Side-chain swaps in a minibinder against a Leptospira DUF4325 protein

The target was a DUF4325 domain-containing protein from Leptospira.

Target sequence: MTFKIFDHIGKSGLDSDKAVRFINEVVVPNSITSEEKIVLDFFGIHNVNSSFVNALFLNLFVKFGSEIVSNRLKVINCRSNIADIVEAGIDYSFERSKELIAT

Starting binder: PKSKEEITRLILRAIKITRRLRRSGRGMSPATAARVMAMLFRMLFRLAPDFVVNADDDDDDDDEDEEVKALIRFLESQ

This is the structural model for those sequences.
């Protein structure tokens, strides 16, 4: 299922509380009972900060488990500068989710 | 001793240079660039969580500071 981040967030991902609400209120209800890929569409996103990116992916991994990275999560339509922080945030949040679960 | 803000600026400049090296192919493989970039953003996440990355910002700043080069070389060795 494809989730257009712009439709829920607008052009600027700067508020970590909005990231949390997007995951919990939009992505989780529509994907938790499914085996489909979770496609996050970054079309129209012009800027982000670290807080937003980390809140987005850490919450996603906590709700769906760490295996989501290799099996279900796909990111599309990132501009190059945005792609760099998103890829780093996925990796960072994956490691953080494992630490939270393992303890 | 460097302040948190000084370290943050060093990391940001290293990110810009790493993007340029990746794009230009000047002695950094895509795999190495990805690893160095991941390390730089891990530091940034801890130091400056509110720093804004803009899709339209160009990495046209060519200030290749020796301290930035040293950081990049250190990360390549990890």
């Amino acid at each position: 299922m494809t989730f257009k981040i712009f439709d829920h967030i607008g052009k600027s991902g700067l508020d970590s509380d909005k990231a949390v609400r997007f995951i919990n209120e939009v992505v989780v209800p529509n994907s938790i009972t499914s085996e489909e890929k979770i496609v996050l569409d970054f079309f129209g996103i012009h800027n982000v900060n670290s807080s937003f990116v980390n809140a987005l992916f850490l919450n996603l991994f906590v709700k769906f488990g760490s295996e989501i990275v290799s099996n279900r999560l796909k990111v599309i339509n990132c501009r190059s500068n945005i792609a760099d922080i998103v890829e780093a945030g996925i990796d960072y949040s994956f490691e953080r989710s494992k630490e939270l679960i393992a303890t | 001793p460097k302040s948190k803000e000084e370290i943050t600026r060093l990391i940001l400049r290293a990110i810009k240079i790493t993007r340029r090296l990746r794009r230009s192919g000047r002695g950094m493989s895509p795999a190495t660039a990805a690893r160095v970039m991941a390390m730089l953003f891990r530091m940034l996440f801890r130091l400056a969580p509110d720093f804004v990355v803009n899709a339209d910002d160009d990495d046209d700043d060519d200030d290749e500071d020796e301290e930035v080069k040293a950081l990049i070389r250190f990360l390549e060795s990890q």

All structures and binding effects described here were computed predictions, not measurements.

The swaps p.Phe45Tyr/p.Pro49Tyr/p.Asp56Gln in the binder were expected to lower affinity. Tyr45, in helix 2, gave up phenylalanine's contacts with target Ile85, Ala88 and Gly89. In the following loop, Tyr49 lost the backbone hydrogen bonds to target Ser50 and Ser51, and neutral Gln56 could not keep the salt bridge to target Arg79. The starting binder remained the working design.

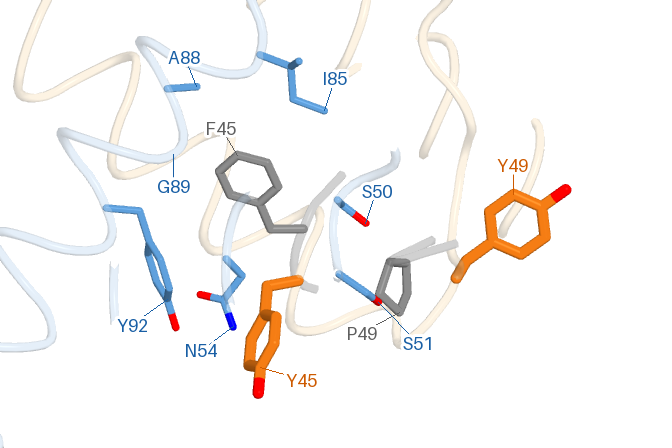
The swaps p.Phe45Tyr/p.Pro49Tyr near target Ser50, Ser51 and Tyr92, with old side chains gray, new ones orange and target residues blue. These views use one predicted model apiece and draw its polar contacts as dashes; the text follows the consensus of the predictions, so the two can differ.

The p.Val53Thr/p.Asp56Ala variant's predicted affinity rose far above that of the working design. Binder Thr53 kept the backbone pairing with target Val48 and added hydrogen bonds to Val48 and Asn81, while Ala56 surrendered the Arg79 salt bridge. In helix 1, binder Ile15 and Lys16 newly met target Asp84, so a reseated helix may have contributed. Neither swap could be credited alone, and both were carried forward.

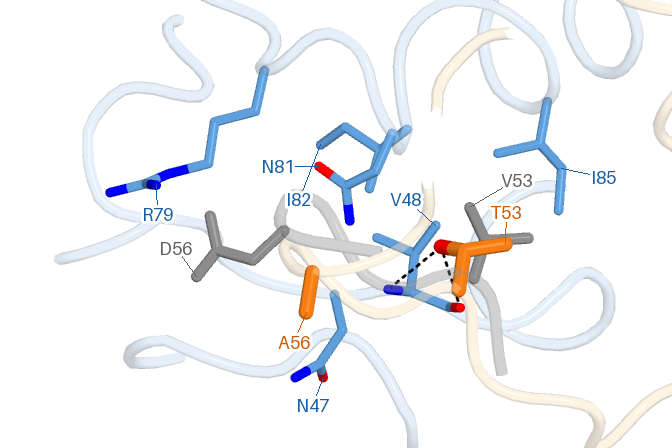
The swaps p.Val53Thr/p.Asp56Ala beside target Val48, Arg79 and Asn81.

For p.Ile15Met/p.Asp58Pro, the computed change in binding was negligible. The longer Met15 still lay against target Asp84 and Ala88 and also reached Ile85, while binder position 58 made no lasting contact before or after. Neither swap was kept.

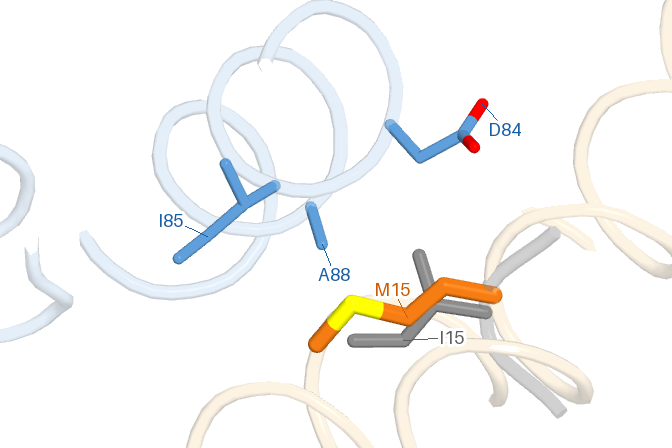
The swap p.Ile15Met beside target Asp84, Ile85 and Ala88.

The pair p.Ala38Thr/p.Phe45Leu was likely about neutral for binding and was set aside. In helix 2, Thr38 hydrogen-bonded to the backbone of target Asp91, where alanine had simply rested. Leu45 preserved contact with target Ser50, Ser51 and Asn54 and added Tyr92, suggesting that this position did not need a ring.

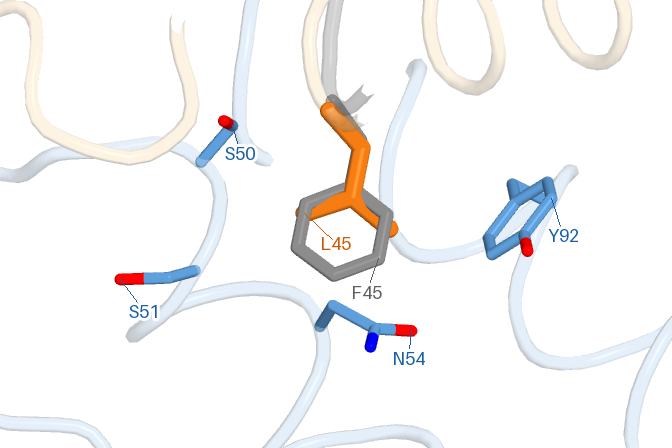
The swap p.Phe45Leu beside target Ser50, Ser51, Asn54 and Tyr92.

Variant p.Phe41Asn/p.Thr53Asn had much lower predicted affinity, and no reliable complex emerged. In the working design, binder Phe41 in helix 2 filled a largely nonpolar patch including target Val53, Ile85, Ala88, Gly89 and Tyr92. Small, polar asparagine was probably a poor substitute there, though the loop swap could also have mattered.

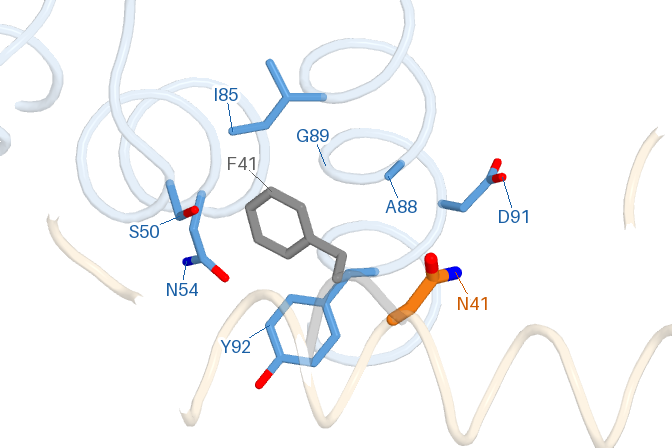
The swap p.Phe41Asn with target Ile85, Ala88, Gly89 and Tyr92.

The binder was next altered by p.Met37Val/p.Phe41Tyr/p.Phe45Pro, and its modelled grip loosened greatly, leaving its placement uncertain. Binder Met37 had spanned target Glu87, Ala88 and Asp91. Valine's shorter reach, a hydroxyl in the nonpolar patch and a helix-disrupting proline were all plausible causes.

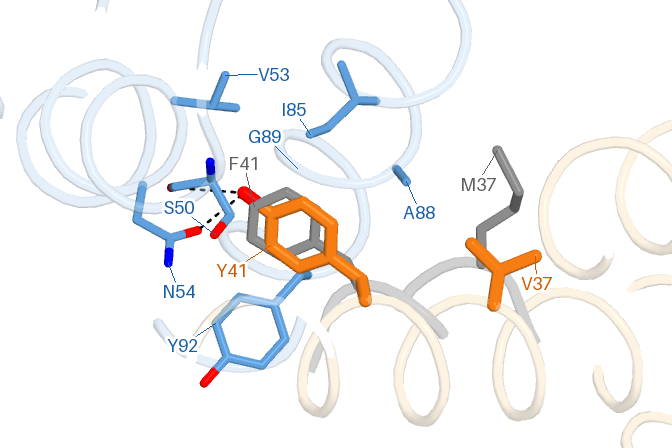
The swaps p.Met37Val/p.Phe41Tyr with target Val53, Ile85, Ala88 and Tyr92.

Introducing p.Arg22Asn/p.Ala55Leu was expected to lower affinity sharply, and gave no dependable binding mode. Binder Arg22 in helix 1 had formed salt bridges with target Glu87 and Asp91, which short, uncharged asparagine could not reproduce. Binder Ala55 had only grazed target Asn81, so its contacts said little about leucine's part.

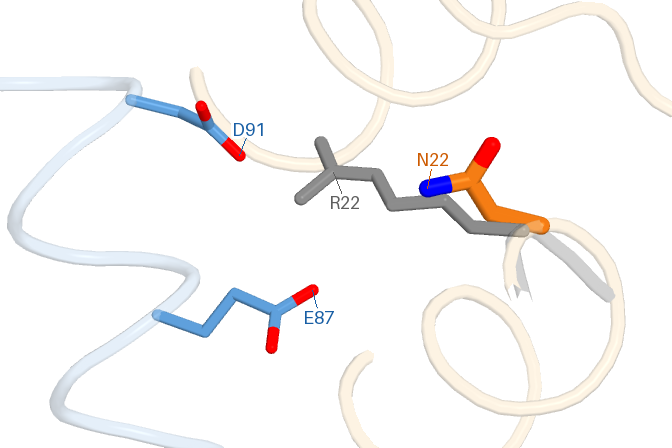
The swap p.Arg22Asn near target Glu87 and Asp91, with the variant laid onto the earlier design's pose.

The p.Met37Leu/p.Phe41Trp variant's affinity probably sank far below the working design's, with no convincing placement on the target. Both swaps preserved hydrophobicity, which suggested that shape mattered too. Tryptophan may have been too large for Phe41's site, or branched leucine a poor match for methionine's.

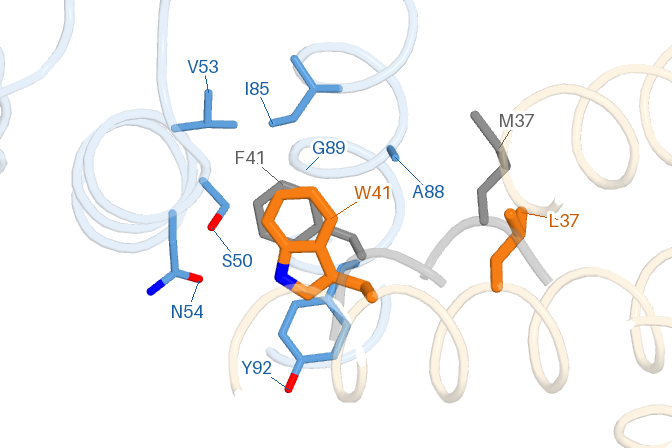
The swaps p.Met37Leu/p.Phe41Trp with target Val53, Ile85, Ala88 and Tyr92.

For p.Arg22His/p.Phe41Ile/p.Phe51Leu, the prediction was a large decrease in binding, and the complex could not be modelled with confidence. The binder lost both the arginine that paired with target Glu87 and Asp91 and the flat ring at position 41. Either seemed a likelier cause than the loss of binder Phe51, which had only brushed the target.

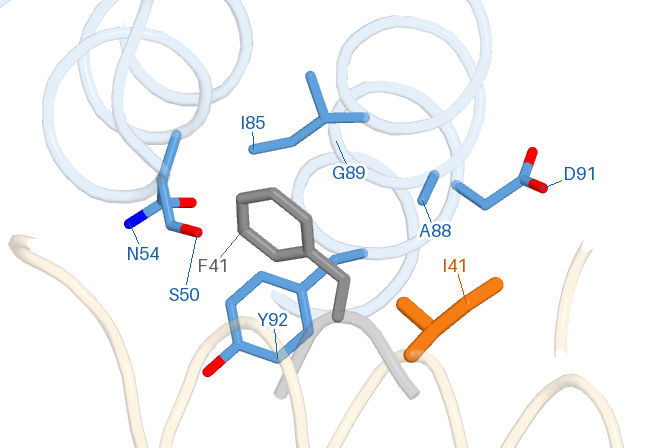
The swap p.Phe41Ile with target Ile85, Ala88, Gly89 and Tyr92.

The combination p.Arg19Gln/p.Arg42Ile/p.Pro49Glu was likely very detrimental to binding. Binder Arg19 in helix 1 had formed salt bridges with target Asp84 and Glu87, whereas neutral Gln19 scarcely reached them. Ile42 maintained contact with target Tyr92, but Glu49 lost proline's backbone pairing with target Ser50 and Ser51, retaining only a hydrogen bond to Ser50.

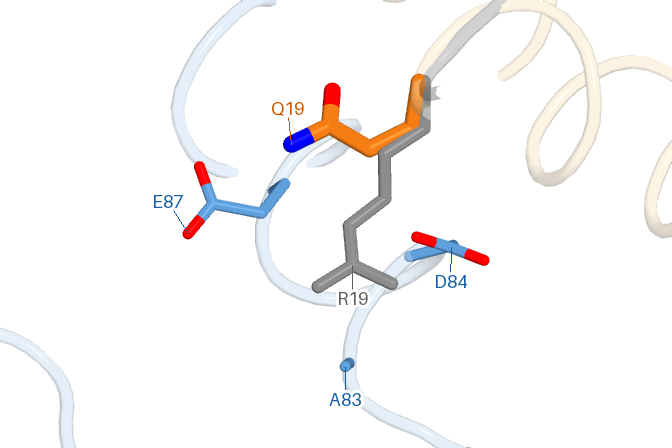
The swap p.Arg19Gln beside target Ala83, Asp84 and Glu87.

Variant p.Lys16Leu/p.Phe45Tyr/p.Thr53Asn showed far lower computed affinity and no trustworthy docked structure. Leucine could not replace binder Lys16's salt bridge to target Asp84. Tyr45 and Asn53 had each appeared in an earlier unfavorable variant, so the cause stayed unresolved.

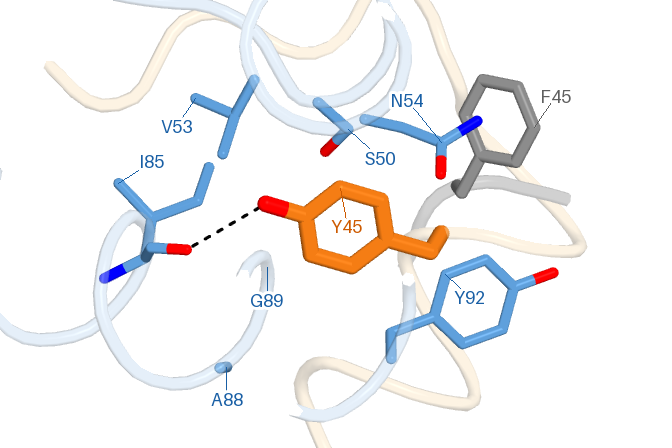
The swap p.Phe45Tyr with target Ser50, Asn54 and Tyr92.

With p.Phe51Tyr/p.Thr53Val/p.Asn54Ser, the binder's predicted grip tightened. Binder Ser54 gained a hydrogen bond to target Asn47, and the restored Val53 nestled against target Asn81 and Ile85. Binder Ala55 now paired its backbone with target His46 and touched Arg79, while Tyr51 stayed peripheral. A better-seated loop probably explained the gain, and threonine's hydroxyl was evidently dispensable. This became the working design.

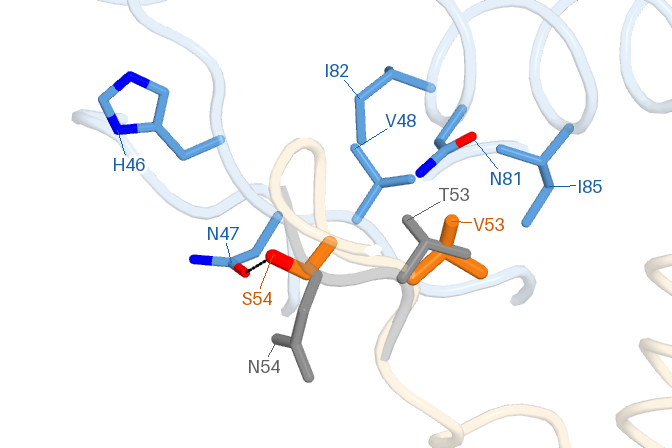
The swaps p.Thr53Val/p.Asn54Ser beside target His46, Asn47, Val48 and Asn81.

The swaps p.Phe41Asp/p.Leu44Val were expected to lower affinity severely. Asp41 abandoned the nonpolar patch and put a negative charge near target Asp91, presumably causing repulsion. The shorter Val44 lost leucine's contact with target Ile85, and binder Lys16 lost its salt bridge to Asp84.

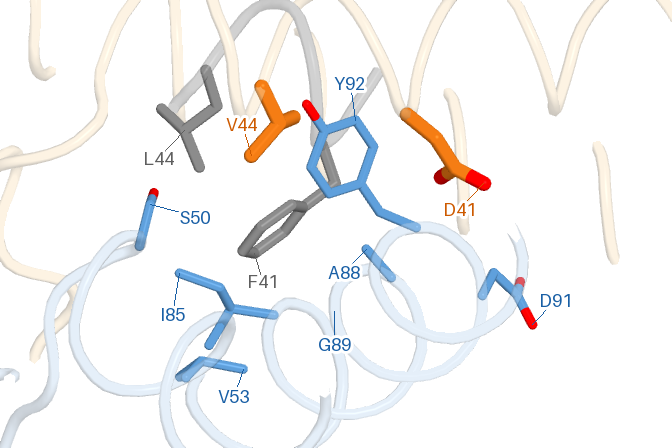
The swaps p.Phe41Asp/p.Leu44Val near target Ser50, Ile85 and Asp91.

The p.Phe41Gln/p.Asp57Thr variant's predicted affinity fell well below the working design's, and the binder shifted. Of the patch, Gln41 touched only target Tyr92, while loop residue Thr57 lost the backbone hydrogen bond to target Asn81. Binder Phe45 moved onto target Val53 and Ala88 but apparently could not compensate.

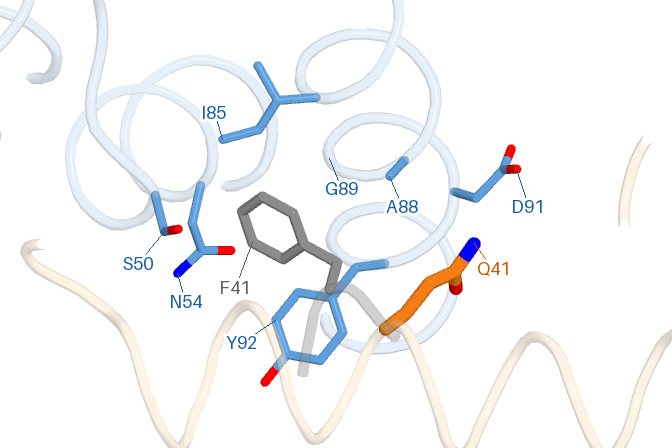
The swap p.Phe41Gln near target Ile85, Ala88 and Tyr92.

For p.Phe45Gln/p.Glu66Val, modelled binding was essentially unchanged, and neither swap was kept. Gln45 hydrogen-bonded to target Ser50 and the backbone of Ser51, so this polar edge seemed to accept an amide in place of a ring. Binder position 66, in helix 3, had no persistent contact with either side chain.

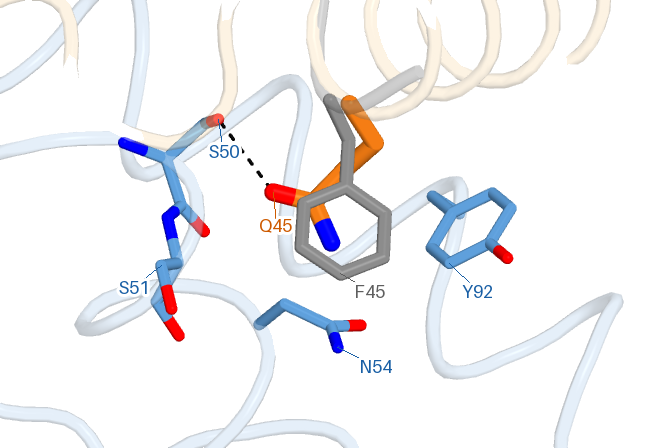
The swap p.Phe45Gln beside target Ser50, Ser51 and Asn54.

The set p.Arg19Asn/p.Arg42Trp/p.Val53Tyr was likely detrimental to binding. Asn19 offered only hydrogen bonds to target Asp84 and Glu87, although binder Arg23 took over the salt bridges, perhaps softening the loss. Trp42 still met target Tyr92. Bulky Tyr53 lost contact with target Asn81, and the loop lost contacts with Asn47 and His46.

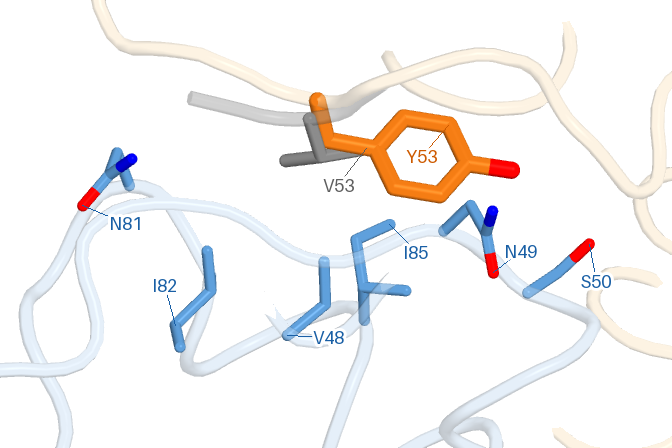
The swap p.Val53Tyr beside target Val48, Asn81 and Ile85.

Variant p.Arg19Gln/p.Tyr51Lys had much lower predicted affinity and sat differently on the target. Gln19 traded arginine's salt bridges for a hydrogen bond to target Asp84, and binder Ile15 and Lys16 lost interactions with that aspartate. Lys51 stayed as peripheral as tyrosine, making the lost arginine the likelier cause.

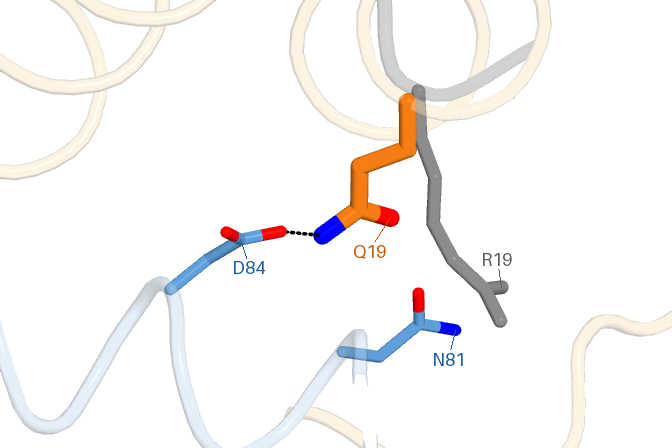
The swap p.Arg19Gln near target Asn81 and Asp84, with the old binder laid onto the new pose.

The best design overall carried p.Phe51Tyr/p.Asn54Ser/p.Asp56Ala relative to the start. It was predicted to bind far better, through a confidently modelled interface.

Final binder: PKSKEEITRLILRAIKITRRLRRSGRGMSPATAARVMAMLFRMLFRLAPDYVVSAADDDDDDDEDEEVKALIRFLESQ

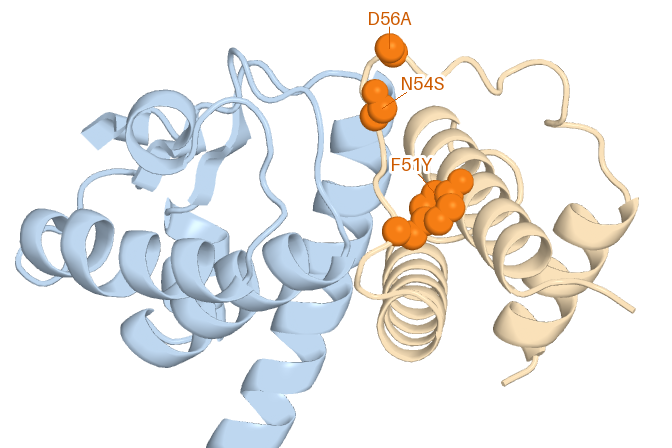
The final complex, with the target pale blue, the binder pale orange and side chains that differ from the start as orange spheres.

The predictions favored phenylalanine at binder position 41, covering target Val53, Ile85, Ala88, Gly89 and Tyr92, flanked by the binder's nonpolar Met37 and Leu44. Every variant replacing it fared far worse, although each carried other swaps too. They also favored long, positive side chains at binder positions 16, 19 and 22, facing target Asp84, Glu87 and Asp91.

In the binder loop, the preferred arrangement was Pro49, a small branched residue at 53, and Ser54 and Ala55, with backbone hydrogen bonds to target His46, Val48, Ser50, Ser51 and Asn81. Binder position 56 needed no salt bridge, position 15 tolerated methionine, and position 45 accepted leucine or glutamine. The predictions argued against resizing Phe41 or making it polar, removing helix 1's positive charges, replacing Pro49, and placing asparagine or tyrosine at binder position 53.